# Mutating a minibinder against a peptidase M48 domain protein

The starting design is a 63-residue minibinder whose three helices lie against a largely helical, hydrophobic surface of its target, a peptidase M48 domain-containing protein from Rhodophyticola porphyridii.

Target sequence: MNAYAAQMNASLTFLYLHELAHHTLGHLESGNRTLSISREQEAAADRWAIRIMVESDLAAPAAALPMMRFLVLLGGETLEDERRSTHPLGMRRMRDSMRYAAELHRRRGDHELADETLDAMEAAEEFMP

Starting binder: MSLLAFFIINMTKEELKSFIEILKILVDRMSDSYPEFKEITKKKIKFYEKYLEDPAKYYDELV

The two are predicted to dock like this:
Amino acid sequence: MNAYAAQMNASLTFLYLHELAHHTLGHLESGNRTLSISREQEAAADRWAIRIMVESDLAAPAAALPMMRFLVLLGGETLEDERRSTHPLGMRRMRDSMRYAAELHRRRGDHELADETLDAMEAAEEFMP
Amino acid sequence: MSLLAFFIINMTKEELKSFIEILKILVDRMSDSYPEFKEITKKKIKFYEKYLEDPAKYYDELV
Repeated sequence: MNAYAAQMNASLTFLYLHELAHHTLGHLESGNRTLSISREQEAAADRWAIRIMVESDLAAPAAALPMMRFLVLLGGETLEDERRSTHPLGMRRMRDSMRYAAELHRRRGDHELADETLDAMEAAEEFMP
Repeated sequence: MSLLAFFIINMTKEELKSFIEILKILVDRMSDSYPEFKEITKKKIKFYEKYLEDPAKYYDELV
């Protein structure tokens, strides 16, 4: 699988799992009237998605960084801005997701992968305007 | 339209086949402590396979 395909698959896997996490964690219940699914609910969905990605060993979370960076540059909301709510992917969420991925890699003994994950995150931040 | 749906409608058939295979592996590797997760994903796999075979028929349901 080439690098582009790996990045696309990781990106789609993260997006799929993030949205599924909202359903399974009950974030979409009718009582939530605000446009903000809370920052805490977004963070929980991110962490759940990252956890599943690492546990399944399907795709490295860091391979989703190009998509995450793209969404940060777009402001995060233009393609996802529907009645449900906007799920803006900001710099903080990108950073926190990669820190959590690295933490999980370390817990599994994958220290080199954890370092690579943090290095990729910092490189992605450096190229942000 | 969701960001995921946007990417799916713009995929080649080969890209969508690859994503479907990834979801199948996800179901296989996911802990049985997530039964709701696995069941929803199995239903999604079946839907994406139908969309792959006949996109025009299933486009409105996808988006």

The binder's first helix puts L3, L4 and F7 against target L12, L15, Y16 and L71. Its second lays I22, L23, I25 and L26 across target N9, Y16, L17 and L58, while R29 hydrogen-bonds to the backbone of target S56 and D57. Binder Y34, in the next loop, touches target I52, and the third helix meets target Y16, L20, T24 and W48.

Nothing here is measured in a lab: every structure and every effect comes from computational prediction. Each design adds mutations to the baseline, meaning the best binder so far.

## 1. F37D

First comes F37D, and predicted binding improves. In the binder's third helix, F37 lies against target L20, T24 and W48. Aspartate gives up the W48 contact but still touches L20 and forms a hydrogen bond to T24, while binder I40 picks up target H23. The threonine hydroxyl probably makes this spot a better match for a small polar acceptor than for a ring. F37D joins the baseline.

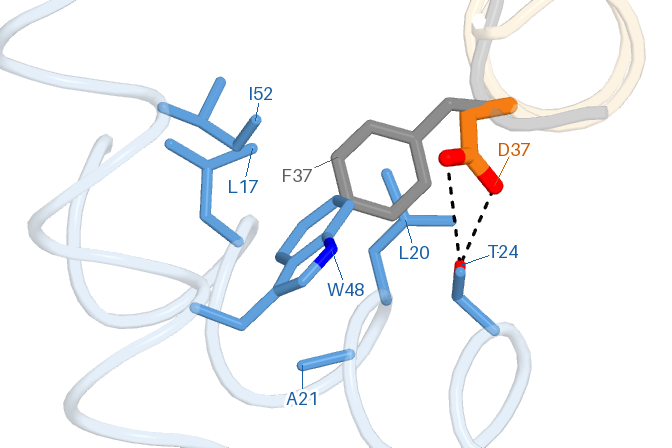
F37D near target L20, T24 and W48, with the old side chain in gray, the new one in orange and target residues in blue. Throughout, dashed lines are the polar contacts of just the one model drawn; only those that persist from model to model count as bonds in the text.

## 2. I22S and R29S

When I22S and R29S go into the baseline, predicted binding weakens. Both sit in the binder's second helix. S22 replaces packing against target N9 with a hydrogen bond. S29 bonds to target S56, but loses arginine's packing there and its bonds to the S56 and D57 backbone. The serines may be too small to make up for the lost contact, though either could be responsible. Neither is kept.

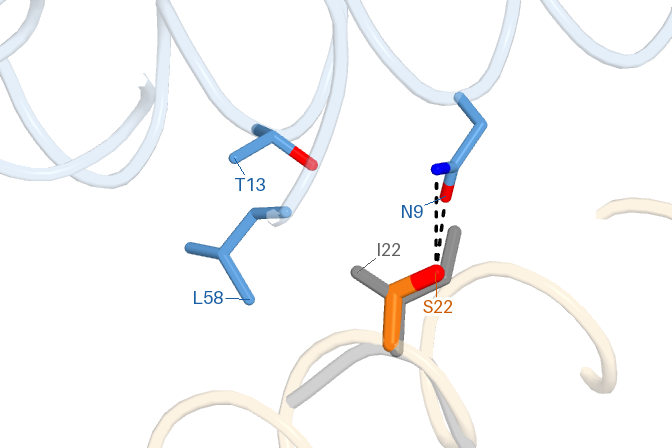
I22S beside target N9, T13 and L58.

## 3. L3I and I22V

According to the prediction, the L3I and I22V variant binds better than the baseline. In the first helix, I3 touches target L15 and L71 just as leucine does. V22 holds on to target N9 and also meets L58, which I22 misses in the baseline. A subtly better hydrophobic fit is plausible, but the credit belongs to the pair. Both are carried forward.

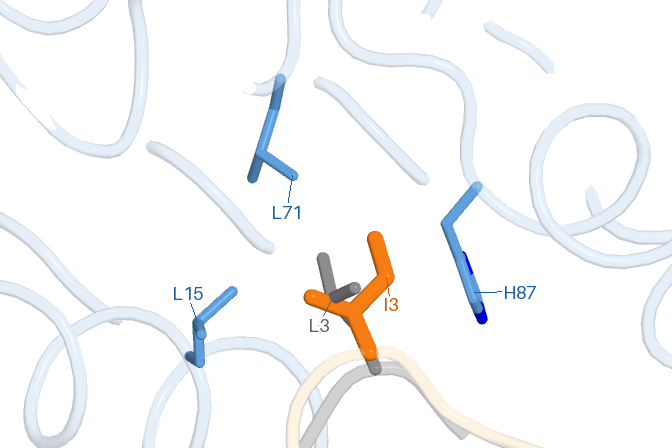
L3I beside target L15, L71 and H87.

## 4. L26E and Y34M

As far as predicted binding goes, L26E with Y34M is severely detrimental. In the baseline, binder L26 nestles among target Y16, L17 and L58, while Y34 lies on target W48 and I52 and hydrogen-bonds to R51. The variant cannot be placed reliably, so there are no new contacts to read. Putting a charge among hydrophobic residues and losing the tyrosine could both hurt. The baseline stays.

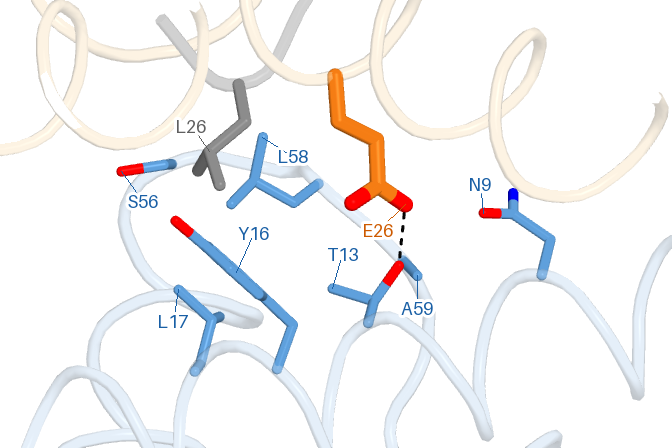
L26E with target Y16, L17, L58 and their neighbors.

## 5. L4K and F19M

The predicted effect of L4K with F19M is strongly unfavorable. Binder L4 normally covers target L15 and Y16, and F19, in the second helix, rests on target L12. The variant's position on the target is too uncertain to interpret. Lysine brings a charge to a greasy patch and methionine replaces a rigid ring with a flexible chain, so both are suspects. They are dropped.

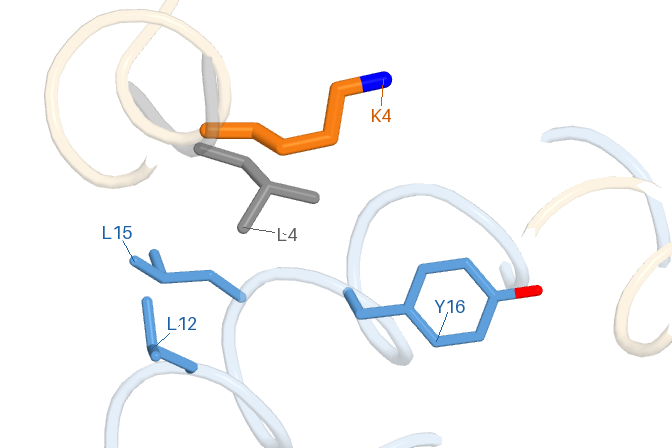
L4K beside target L12, L15 and Y16, with the variant laid onto the earlier design's pose.

## 6. L52A

What L52A does to predicted binding is leave it about the same. Binder position 52, in the third helix, makes no lasting contact with the target as either leucine or alanine. Elsewhere, a hydrogen bond from binder E15 to target Y4 disappears, apparently at little cost. The baseline keeps its leucine.

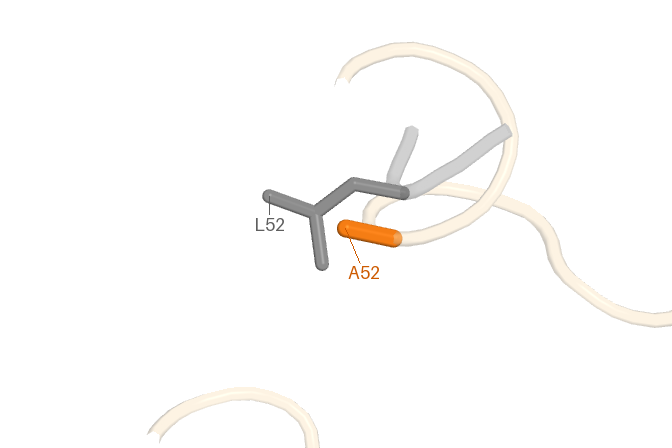
L52A, with no target residue close enough to draw.

## 7. P35K

With P35K, predicted binding improves. Neither proline nor lysine makes steady contact with the target from this spot at the start of the third helix. Next door, however, binder Y34 switches its hydrogen bond from target R51 to E55. Replacing the rigid proline may let the loop settle differently, although the contacts don't establish the cause. P35K joins the baseline.

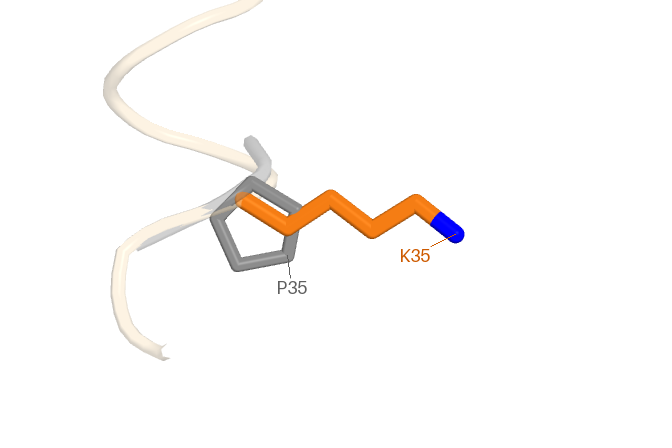
P35K, with no target residue near enough to be shown.

## 8. L4A and K44M

When L4A and K44M are introduced, predicted binding drops sharply. A4 loses leucine's hold on target L15 and Y16 and only grazes L12. In the third helix, M44 just brushes the target Y16 that lysine packs against. Binder M11 gains target M8, but Y34 loses its E55 bond and D37 loses the packing it has in this baseline against target T24 and W48. Uncovering Y16 from two sides is a likely problem. Neither mutation is kept.

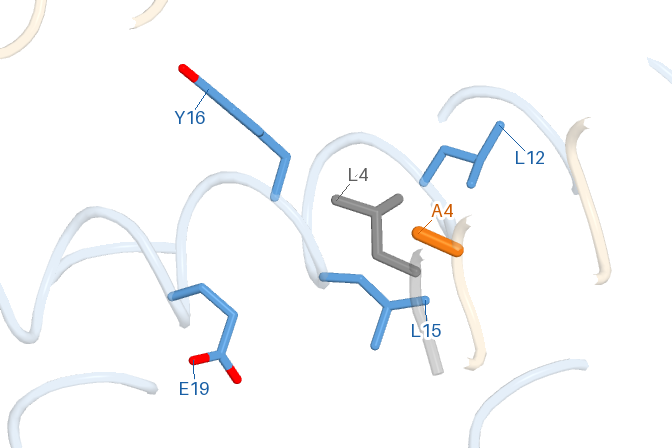
L4A beside target L12, L15, Y16 and E19.

## 9. D37F

According to the prediction, the D37F variant binds far worse than the baseline. D37 touches target L20, T24 and W48 and hydrogen-bonds to T24. The restored phenylalanine touches L20 and T24 but cannot make that bond, and binder Y34 loses its bond to target E55. This agrees with design 1 and suggests that the polar interaction is worth more here than hydrophobic bulk. Aspartate stays.

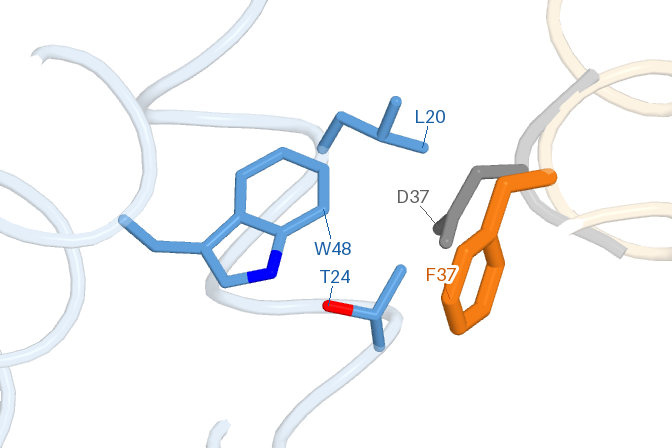
D37F beside target L20, T24 and W48.

## 10. L4Y and M30L

For predicted binding, L4Y with M30L is detrimental. The binder's new tyrosine keeps target Y16 but trades L15 for L12. In the loop, L30 touches target I52 just as methionine does. Binder I8 gains target L12, and Y34 gains T24 and swaps E55 for R51, while binder V22 loses N9 and D37 loses W48. The larger ring may nudge the binder out of position, but M30L could contribute too. The baseline is unchanged.

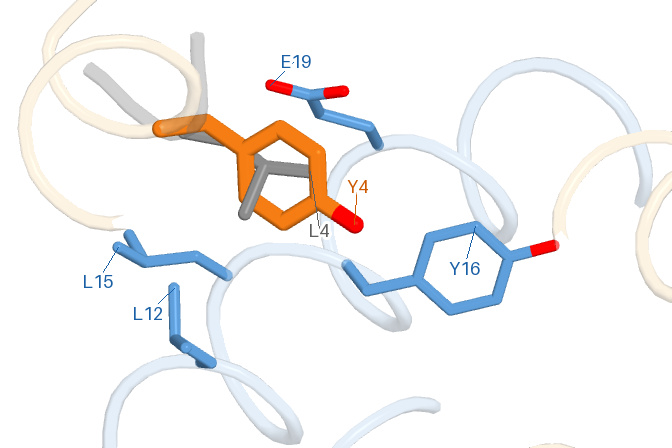
L4Y beside target L12, L15, Y16 and E19.

## 11. I40V

The predicted effect of I40V is neutral. From the binder's third helix, valine reaches target L20 just as isoleucine does, so the extra methyl group seems to add little. The baseline keeps I40.

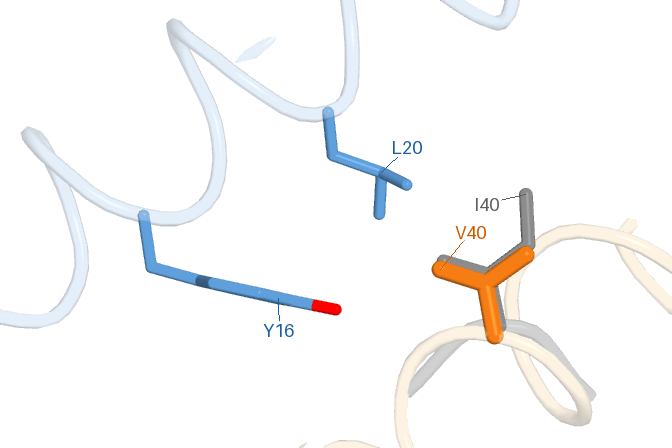
I40V beside target Y16 and L20.

## 12. I40Q

I40Q leaves predicted binding essentially as it is. Isoleucine's packing against target L20 gives way to glancing glutamine contacts with Y16 and L20. Since both a smaller and a polar side chain are tolerated, binder position 40 probably carries little of the load. The mutation is not adopted.

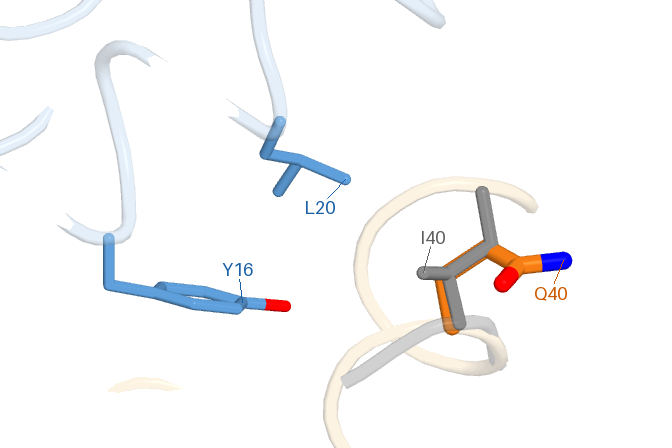
I40Q beside target Y16 and L20.

## 13. Y34E

Next is Y34E, and predicted binding worsens. The binder's tyrosine lies on target W48 and I52 and donates a hydrogen bond to E55. Glutamate makes no lasting contact, and binder D37 also loses its packing on target T24 and W48. A carboxylate cannot replace the ring's flat surface and may be repelled by E55. Tyrosine stays.

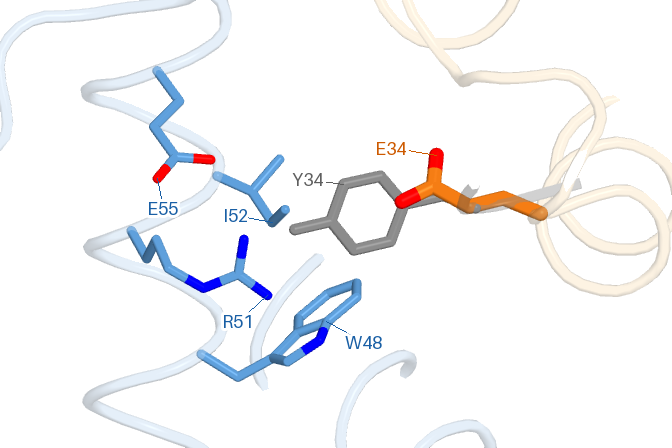
Y34E near target W48, R51, I52 and E55.

## 14. R29H and I40L

When R29H and I40L enter the baseline, predicted binding weakens. H29 keeps the packing and backbone bond at target S56 but loses the bond to D57. L40 still touches target L20, while binder V22 loses L58. Position 40's tolerance makes the shorter reach of histidine the likelier cause, though it is not tested alone. Both are discarded.

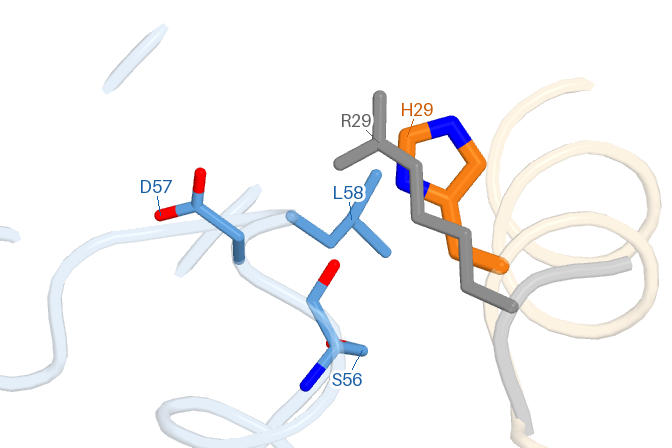
R29H beside target S56, D57 and L58.

## 15. S18L and L26M

According to the prediction, the S18L and L26M variant binds about as well as the baseline. In the second helix, L18 gives up serine's hydrogen bond to target N9, while M26 keeps leucine's contacts with Y16, L17 and L58. Binder V22 and I25 lose target L58, and R29 gains it but loses its S56 backbone bond. Binder E15 gains target M8, and Y34 bonds to R51. Methionine appears to be an adequate hydrophobic substitute, although opposing effects could be cancelling. The baseline stays.

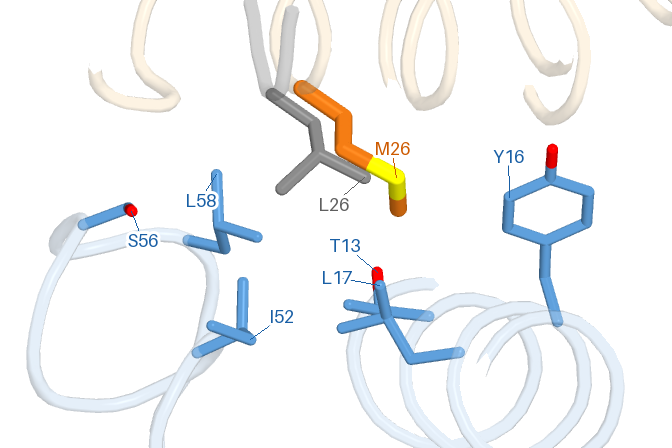
L26M among target Y16, L17, L58 and nearby residues.

## 16. L26E

As far as predicted binding goes, L26E alone is highly detrimental. Of leucine's partners, glutamate keeps target L58 and loses Y16 and L17. Binder F7 shifts from target L12 to L71, S18 loses its N9 bond and Y34 loses W48. Burying a carboxylate here is probably costly enough to unsettle the wider interface. That fits the tolerance of methionine, and could account for design 4 even without Y34M. Leucine stays.

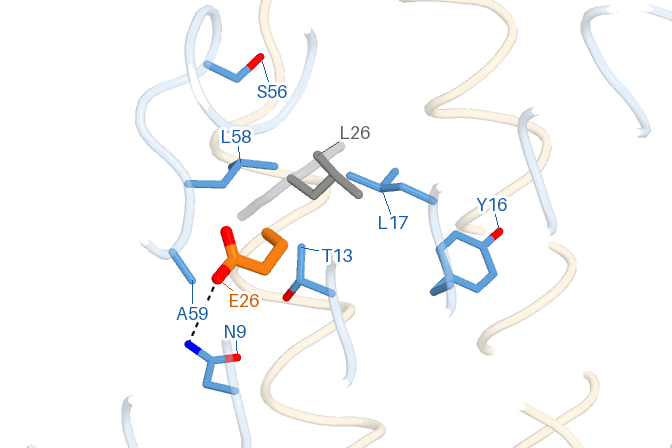
L26E on its own, near target Y16, L17 and L58.

## 17. F19Y and R29M

The predicted effect of F19Y with R29M is a large loss. Y19 stays on target L12 and adds a hydrogen bond to its backbone. M29 still touches target S56, but cannot make arginine's bonds to the S56 and D57 backbone. Binder Y34 also loses E55, and D37 loses W48. The missing arginine bonds may matter, or the added hydroxyl may crowd the interface. Neither mutation is kept.

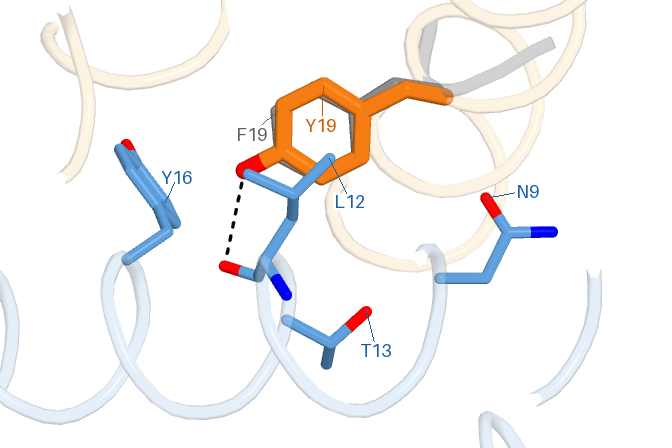
F19Y beside target N9, L12, T13 and Y16.

## What this target wants from a binder

The best binder is design 7, which carries L3I, I22V, P35K and F37D. Its interface is confidently modelled, and its predicted binding is far better than that of the starting design.

Final binder: MSILAFFIINMTKEELKSFIEVLKILVDRMSDSYKEDKEITKKKIKFYEKYLEDPAKYYDELV

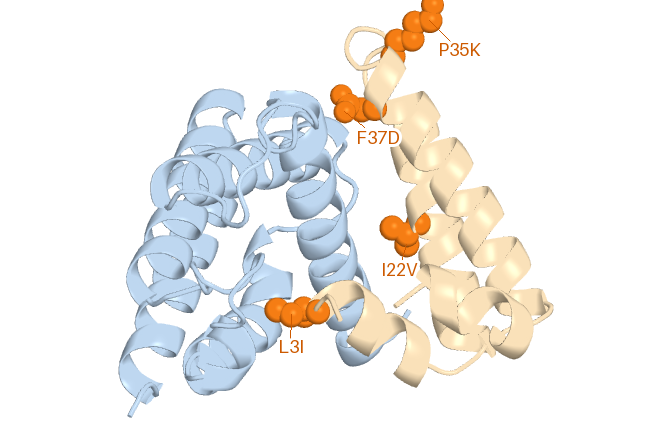
The final complex, with the target in pale blue, the binder in pale orange and side chains that differ from the start as orange spheres.

The predictions favor a hydrophobic center over target L12, L15, Y16, L17 and L58, supplied by binder I3, L4, F7, F19, V22, L23, I25 and L26. Position 26 gives the clearest lesson: leucine suits it, methionine appears acceptable and glutamate is heavily penalized. Binder T41 and K44 also contact target Y16, though their individual value is untested.

Around that center, the predictions favor specific polar partners: aspartate at binder position 37 for target T24, and tyrosine at 34 to cover W48 and I52 while bonding to E55. Lysine beats proline at 35 despite making no steady contact. Every design replacing binder L4, F19 or R29 fares worse, always alongside a second mutation, so leucine, phenylalanine and arginine are the cautious choices there.

Binder positions 40 and 52 look forgiving. The mutations the predictions most clearly warn against are glutamate at 26 or 34 and phenylalanine at 37.